# Mutating a minibinder against a Sphingomonadaceae cytidine deaminase

The target is a cytidine deaminase from Sphingomonadaceae, or possibly one domain of it. The site comprises its N-terminal helix and the neighbouring strands and loops, where a hydrophobic patch is bordered by charged side chains and exposed backbone.

Target sequence: MREVAGRVLIDAAREAAAHAHAPYSRFGVGAAVLLGDGRMVTGTNFENASYGLSLCAETVAIATANSQGHLRDIVAIGVVGGRLGKDRTISGSDLVTPCGRCRQIINEAADLGGQDIDIYCGAADGSAFAYYRASELLPHAFGPADLGIR

Starting minibinder, 70 residues: QNKDDYTVDEVIEIFKKNGADTKTGLAFIFVQIARKYERKTLSDEDRKKLIEVLEEYSSNSYIQEIIKDL

In silico complex, binder last:
Amino acid sequence: MREVAGRVLIDAAREAAAHAHAPYSRFGVGAAVLLGDGRMVTGTNFENASYGLSLCAETVAIATANSQGHLRDIVAIGVVGGRLGKDRTISGSDLVTPCGRCRQIINEAADLGGQDIDIYCGAADGSAFAYYRASELLPHAFGPADLGIR
Amino acid sequence: QNKDDYTVDEVIEIFKKNGADTKTGLAFIFVQIARKYERKTLSDEDRKKLIEVLEEYSSNSYIQEIIKDL
Repeated sequence: MREVAGRVLIDAAREAAAHAHAPYSRFGVGAAVLLGDGRMVTGTNFENASYGLSLCAETVAIATANSQGHLRDIVAIGVVGGRLGKDRTISGSDLVTPCGRCRQIINEAADLGGQDIDIYCGAADGSAFAYYRASELLPHAFGPADLGIR
Repeated sequence: QNKDDYTVDEVIEIFKKNGADTKTGLAFIFVQIARKYERKTLSDEDRKKLIEVLEEYSSNSYIQEIIKDL
């Protein structure tokens, strides 16, 4: 049930990954954020020559959702990554999961929204799938409530 | 606005509002069906409603796969 349900989000994330700015790693990542009203917002990794300034696809997608007034309305996220070819398609069988920074960004959105977030991860070639709750990927997280924010 | 448990009627309404068997419409209804299936909160009436609505789009292979598990 979860794999079939996640495929639409993973496919949207895969399409977004064609626009990744990843010249340094040549590894493209796409993310698709599903909102409570059924809309989707996408993001890609956004690398910089100063590597510490690079942004992950999930962070870009969530920040974009926030810019549209929907930071508190995130229901689910699809994530997919792979080697970004010259034809702007991602390839490979590696399962991509959110990095530690993105787990913190996702957790803050979940806490502010008052609900857990479904996370659907896929391999670029469709050979692998994983489902997580955001609370599983970052248990005992530090969040807005710890600083008195709801 | 931060609704953790949508009714099947609300799920169908949002599905249709977002273009039904488009990426946007399908993403929401499939996520909600998967949540309800896992939580065991789908009544026989809810299953029948979902199948009836989704069968209008049964040429879509993802929809066919979801219907099989309902």

The binder lays helix 2 across target Val8, Leu9 and Leu34, while helix 4 meets the target's N-terminal helix. Residues belong to the binder unless attributed to the target, and each step is made on, and compared with, the running best. All structures and outcomes are computational predictions, untested by experiment.

## Step 1: Lys23Tyr and Asp69Gln

With Lys23Tyr and Asp69Gln the modelled interface improves, and both are carried forward. In helix 2, Tyr23 exchanges a salt bridge to target Glu15 for a hydrogen bond and spreads its ring over target Val8, Asp11 and Ala12. In helix 4, Gln69 adds a hydrogen bond to the backbone of target Met1. Either change could account for the gain.

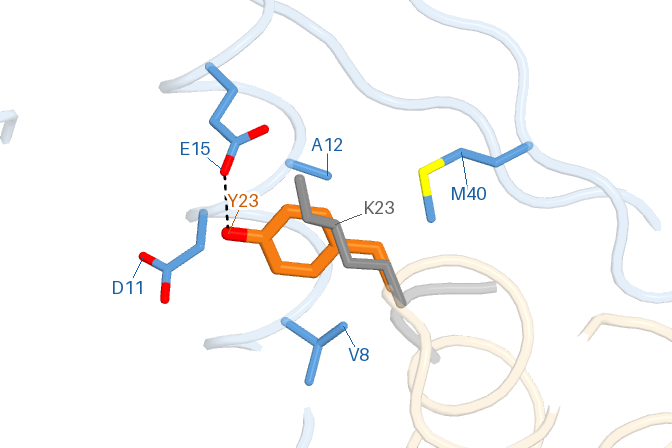
Lys23Tyr is shown with the old side chain gray, the new one orange, and target Val8, Asp11, Ala12 and Glu15 blue. Only one of the repeated predictions is pictured each time, with dashes for its possible hydrogen bonds; some don't hold up in repeat predictions, and the text doesn't count them.

## Step 2: Ile14Leu, Phe28Val, Glu38Trp and Glu65Leu

These four mutations make the design far less likely to bind, by the model. Val28 cannot reach target Leu34 and Gly36 as the ring did, while Trp38 and Leu65 give up salt bridges to target Arg2 and Arg7. New packing, including Leu14 against target Asp37, apparently fails to compensate.

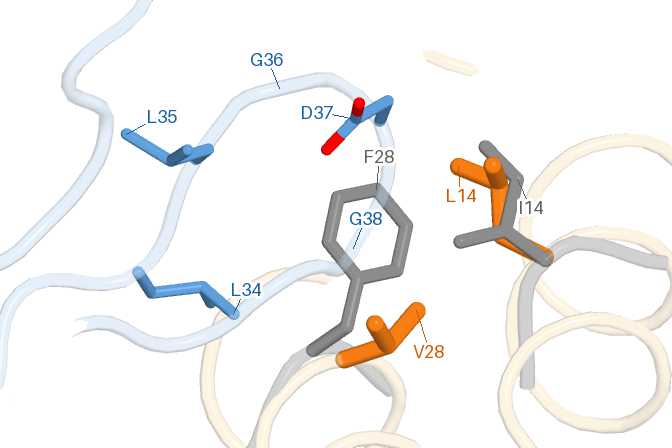
Phe28Val and Ile14Leu appear beside target Leu34 to Gly38.

## Step 3: Asn18Glu, Glu38Asp and Ile66Phe

The modelled interface deteriorates under this combination. Asp38 still pairs with target Arg2, and Phe66 covers target Met1 and Val4 as isoleucine did. The likelier cost lies in helix 1, where Glu18 loses the hydrogen bond to the backbone of target Asp37 and brings a negative charge near that acidic residue.

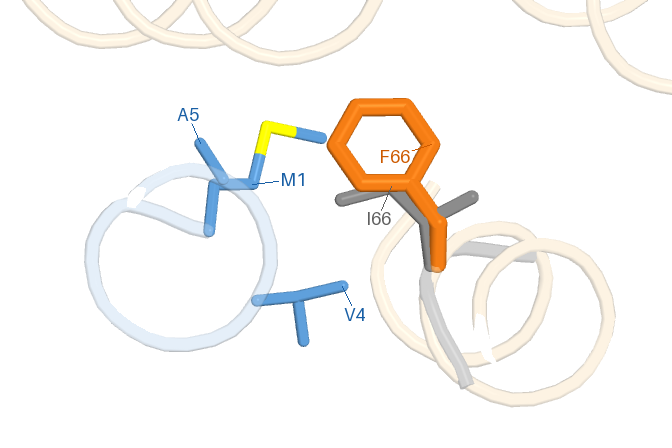
Ile66Phe is drawn with target Met1, Val4 and Ala5.

## Step 4: Ala27Leu, Arg35His and Gln69Ile

Predicted binding becomes far less likely with these mutations. The binder can no longer be placed reliably, so only the former contacts offer clues. Ala27 sat against target Leu9 and Leu34, where leucine may not fit. Arg35 bonded to target Asp118 and the target Val75 backbone, and Gln69 made a side-chain hydrogen bond unavailable to isoleucine.

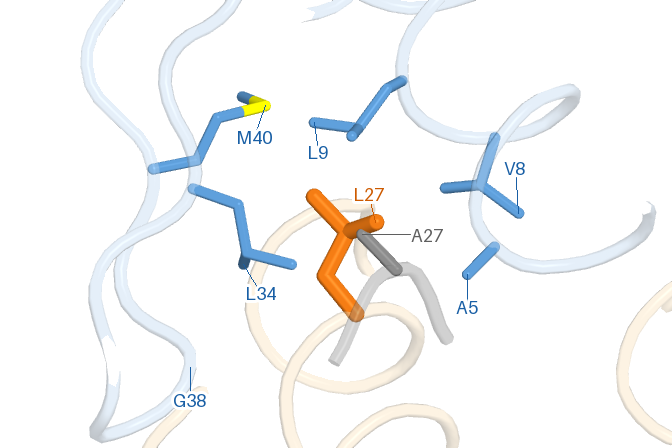
Ala27Leu is shown among target Val8, Leu9, Leu34 and Met40.

## Step 5: Asn2Pro and Ile66Phe

Asn2Pro and Ile66Phe leave the prediction about level, and neither is kept. The N-terminal loop carrying Pro2 gains hydrogen bonds to target Asp73, Leu112 and Gln115, while Phe66 retains isoleucine's partners. Packing lost elsewhere may offset the gains, or contacts from a flexible terminus may be worth little.

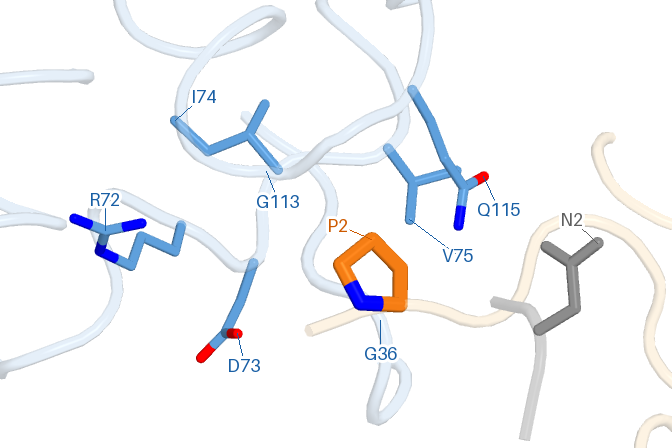
Asn2Pro appears near target Asp73, Val75 and Gln115, with the old binder laid onto the new pose.

## Step 6: Asp4Tyr, Asn18Thr, Leu26Ile and Arg35Tyr

This variant is less likely to bind, by the model. Tyr4 gains packing and a hydrogen bond to target Asp73, and Ile26 stays on target Val8. However, Thr18 loses its bond to the target Asp37 backbone, and Tyr35 makes neither of arginine's polar interactions, losses that probably outweigh the gain.

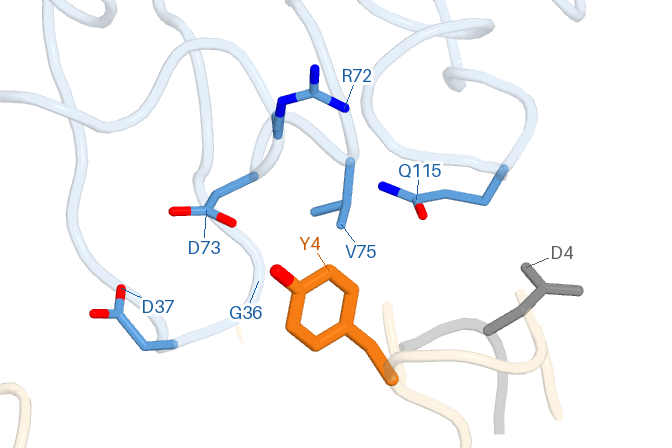
Asp4Tyr is drawn with target Gly36, Asp73, Val75 and Gln115.

## Step 7: Ile14Phe, Ala27Leu and Glu65Arg

The modelled interface deteriorates sharply with this set, leaving no trustworthy placement of the binder. Ala27Leu is shared with step 4, strengthening the suspicion of crowding without proving it. Arg65 also puts a positive charge where glutamate paired with target Arg7, and Phe14 adds bulk at a previously marginal contact.

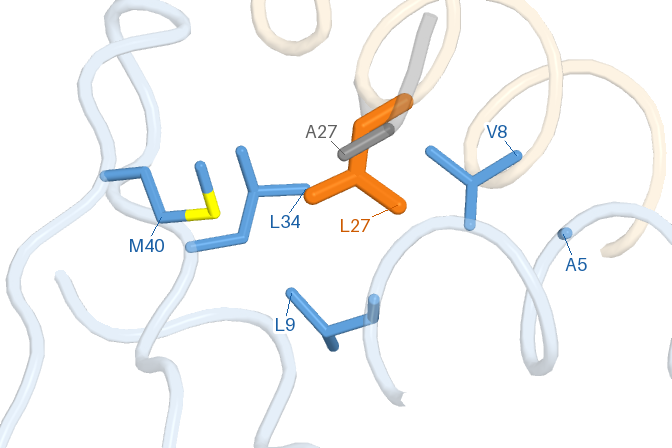
Ala27Leu appears with target Ala5, Val8, Leu9 and Leu34.

## Step 8: Asp4Glu, Tyr6Phe, Ala34Gly and Arg35Asn

Together, these mutations leave the design far less likely to bind in the model. Phe6 lacks the hydroxyl that bonded to the target Gly36 backbone, and Asn35, short and neutral, only grazes target Asp118. Gly34 gives up packing on target Arg2 and may loosen helix 2. Glu4 finds no lasting partner.

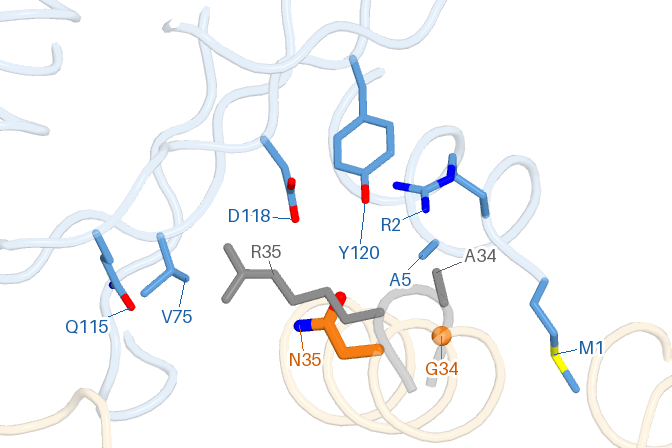
Arg35Asn and Ala34Gly are shown with target Met1, Arg2, Val75 and Asp118.

## Step 9: Thr24Asp, Arg35Gln, Tyr37Phe and Glu38Lys

A large deterioration of the modelled interface follows these mutations. Asp24 gains a hydrogen bond to the target Met40 backbone, and Phe37 remains on target Met1. The damage is plausibly electrostatic: Gln35 offers target Asp118 only a neutral hydrogen bond, and Lys38 turns attraction to target Arg2 into repulsion.

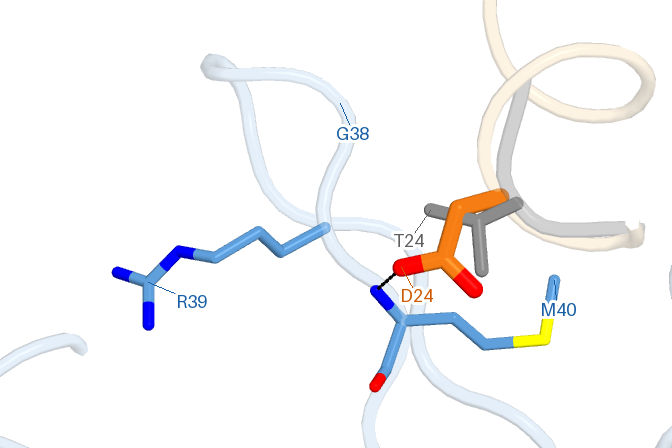
Thr24Asp is drawn beside target Gly38, Arg39 and Met40.

## Step 10: Lys3Ala, Thr24Ala and Ala34Thr

These mutations make the design more likely to bind, by the model, and all three enter the running best. Thr34 keeps alanine's contact with target Arg2, adds packing on target Met1 and hydrogen-bonds to that residue's backbone. Ala3 and Ala24 only brush the target, so Thr34 is the most visible explanation, although it is not tested alone.

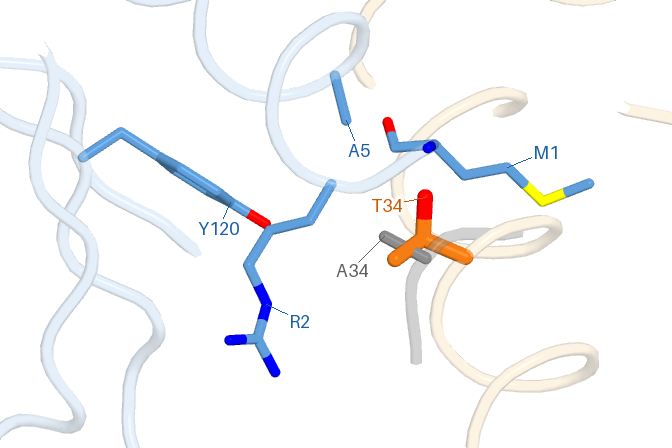
Ala34Thr is shown with target Met1, Arg2, Ala5 and Tyr120.

## Step 11: Asn2Pro, Glu13Ala and Ile66Phe

The modelled interface is no better or worse for this trio, and the running best stands. Neither Pro2 nor Ala13 engages the target consistently. Phe66 again takes over isoleucine's contacts, while Thr34 loses its hydrogen bond to target Met1 without an evident net cost.

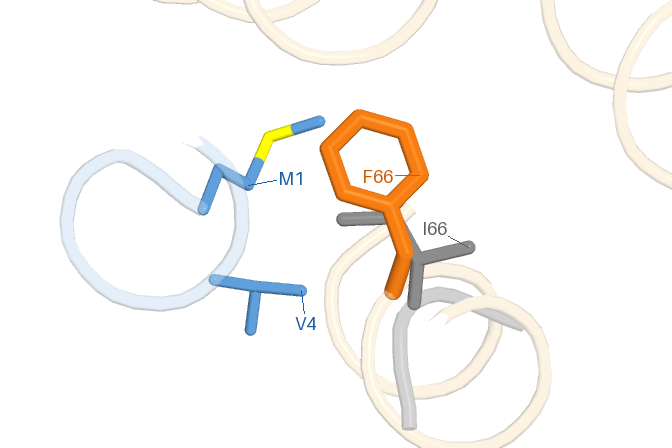
Ile66Phe appears beside target Met1 and Val4.

## Step 12: Asn18Ala and Lys40Gly

Asn18Ala and Lys40Gly make little predicted difference and are not retained. Position 40 lies in a loop off the interface. Ala18 drops the hydrogen bond to the target Asp37 backbone, which therefore looks dispensable. Its loss alone is unlikely to explain steps 3 and 6.

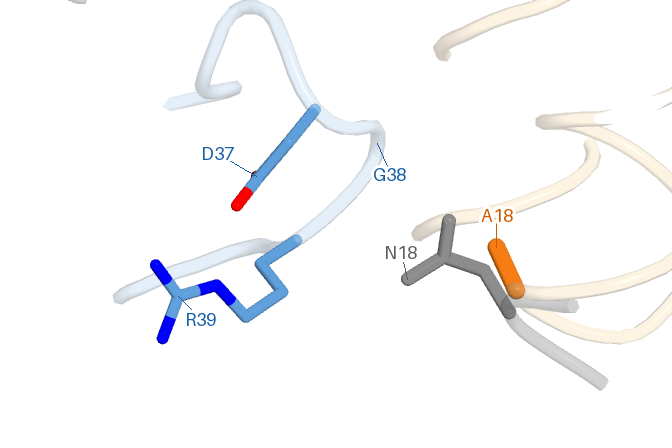
Asn18Ala is drawn with target Asp37, Gly38 and Arg39.

## Step 13: Ala24Leu, Val31Tyr, Thr34Gln and Arg35Met

With these four helix 2 mutations, the modelled interface deteriorates greatly. Leu24 rests on target Arg39 and Met40, while Tyr31 and Gln34 hydrogen-bond to target Asp118 and Tyr120, respectively. Met35, however, loses hold of the target. The new contacts seemingly cannot replace arginine's, and the added bulk may also disturb the seating of the helix.

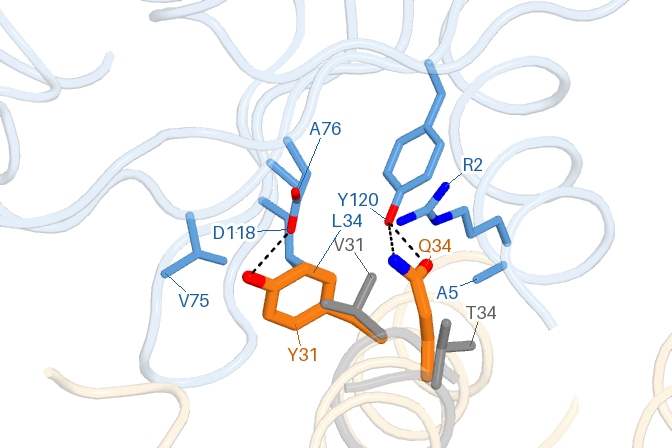
Val31Tyr and Thr34Gln are shown with target Arg2, Leu34, Asp118 and Tyr120.

## Step 14: Ile33Val and Arg35Phe

Ile33Val with Arg35Phe is far less likely to bind, by the model. Val33 preserves the contact with target Met1, whereas Phe35 forfeits both the salt bridge to target Asp118 and the hydrogen bond to the target Val75 backbone. Because the accompanying mutation is conservative, this is the clearest indication that Arg35 matters.

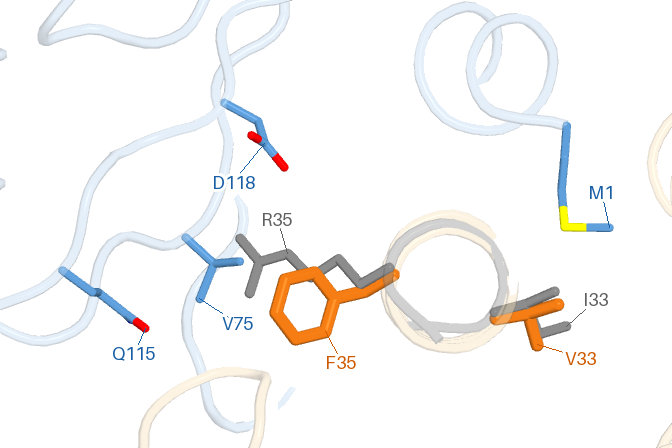
Arg35Phe and Ile33Val appear with target Met1, Val75 and Asp118.

## Step 15: Asn2Pro, Gln32Leu, Glu52Lys and Ile66Phe

The modelled interface improves with this set, which becomes the running best. Direct contacts explain little: Pro2 and Leu32 only skim target Gln115 and Val75, Lys52 in helix 3 has no regular partner, and Phe66 keeps the existing ones. Elsewhere, Val31 gains packing on target Ala76 and Tyr120. Since Asn2Pro with Ile66Phe was neutral earlier, Leu32 or Lys52 may be helping indirectly.

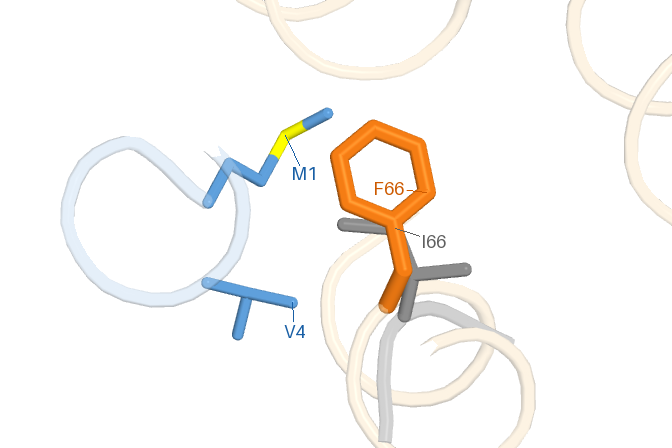
Ile66Phe is shown next to target Met1 and Val4.

## Step 16: Phe66Ile and Gln69Glu

After Phe66Ile and Gln69Glu, modelled binding is about as likely as before, and neither is adopted. Ile66 covers target Met1 and Val4, and Glu69 maintains the hydrogen bond to the target Met1 backbone. Either hydrophobic side chain appears adequate at position 66.

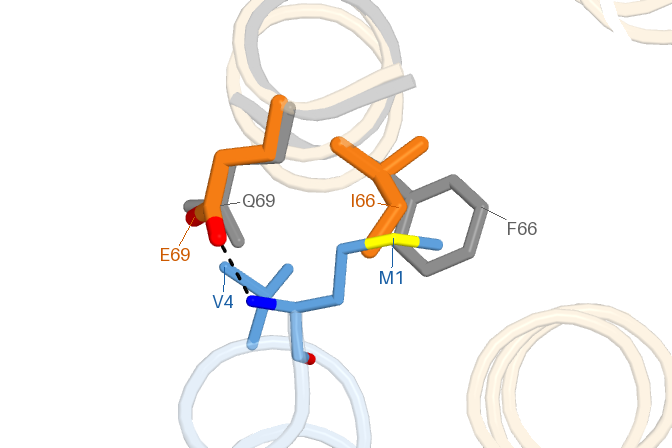
Phe66Ile and Gln69Glu are drawn with target Met1 and Val4.

## Step 17: Ala3Ile, Tyr6Asp, Tyr23Phe and Phe28Ser

These mutations cause the modelled interface to deteriorate. Ile3 broadens its packing, but Asp6 loses the hydrogen bond to the target Gly36 backbone, Phe23 loses the one to target Glu15, and Ser28 scarcely reaches target Leu34 and Gly38. Any of these losses could contribute.

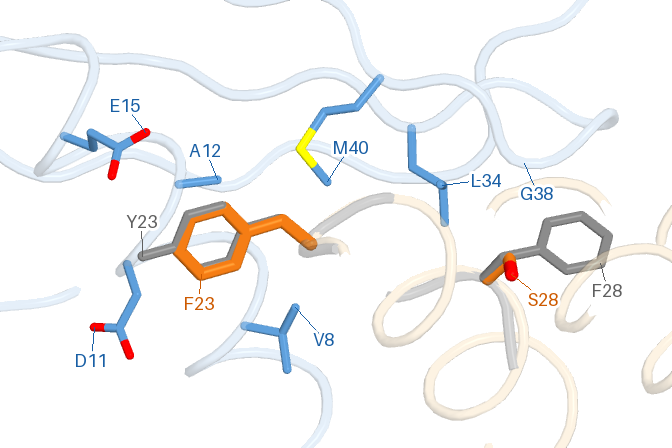
Tyr23Phe and Phe28Ser appear with target Val8, Glu15, Leu34 and Gly38.

## Step 18: Pro2Ile, Val31Met and Tyr62Val

By the model, this variant is far less likely to bind. Met31 leaves target Leu34 and Ala76 for target Ala5 and Leu9. In helix 4, Val62 loses the hydrogen bond to target Asp11 and most of the contact with target Val8. Both are plausible costs, against which Ile2 adds only peripheral packing on target Gln115.

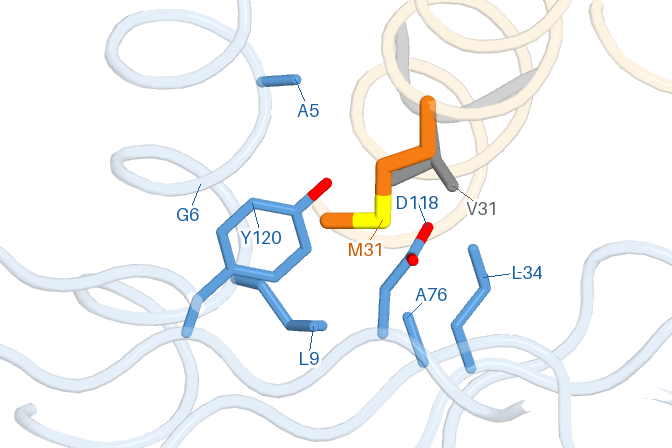
Val31Met is shown among target Ala5, Leu9, Leu34, Ala76 and Tyr120.

## Step 19: Phe30Asp and Phe66Ser

Phe30Asp and Phe66Ser bring a steep deterioration of the modelled interface. The two rings together covered target Met1, Val4, Ala5 and Val8. Ser66 hardly meets the target, while Asp30 bonds to target backbone and pairs with target Arg2, which loses its salt bridge to Glu38. These polar contacts probably cannot repay the lost hydrophobic burial.

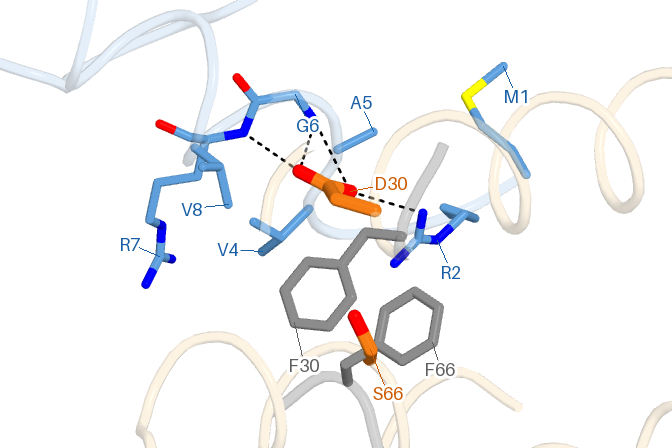
Phe30Asp and Phe66Ser are drawn with target Met1, Arg2, Val4, Ala5 and Val8.

## The resulting design

The overall best is the design from step 15, predicted to be far more likely to bind than the start, with a confidently modelled interface. It carries Asn2Pro, Lys3Ala, Lys23Tyr, Thr24Ala, Gln32Leu, Ala34Thr, Glu52Lys, Ile66Phe and Asp69Gln.

Final sequence: QPADDYTVDEVIEIFKKNGADTYAGLAFIFVLITRKYERKTLSDEDRKKLIKVLEEYSSNSYIQEFIKQL

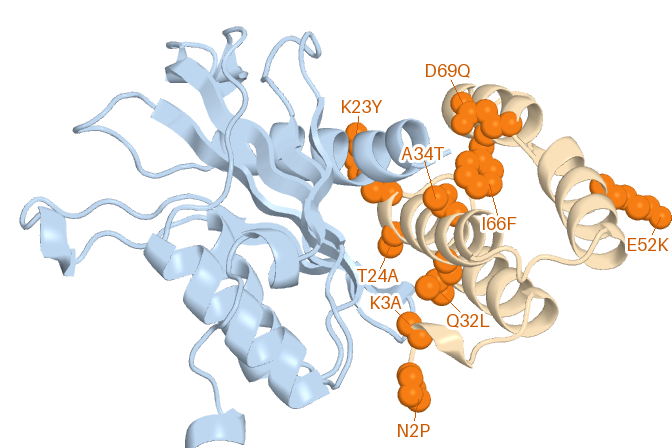
The final complex is shown with the target pale blue, the binder pale orange and side chains that differ from the start as orange spheres.

## What this target wants from a binder

Because the mutations come in groups, preferences at single positions are inferred. The predictions favor a closely fitted hydrophobic face on helix 2: small Ala27 against target Leu9 and Leu34, compact Val31 on the target's strands, and aromatic rings at positions 28 and 30. Isoleucine or phenylalanine at position 66 extends this cover to target Met1 and Val4.

Around that core they favor complementary polar groups, above all Arg35, which engages target Asp118 and the target Val75 backbone. Every variant replacing it fares worse. Acidic residues at positions 38 and 65 suit target Arg2 and Arg7, and tyrosines at 6, 23 and 62 supply hydrogen bonds to target Gly36, Glu15 and Asp11. Threonine at 34 and glutamine or glutamate at 69 suit the target's N-terminus.

The predictions disfavor extra bulk at positions 27 and 31, small or polar replacements for the central rings, and positive charges facing target Arg2 or Arg7. Added contacts at the rim are not expected to make up for losing the hydrophobic core or its flanking salt bridges.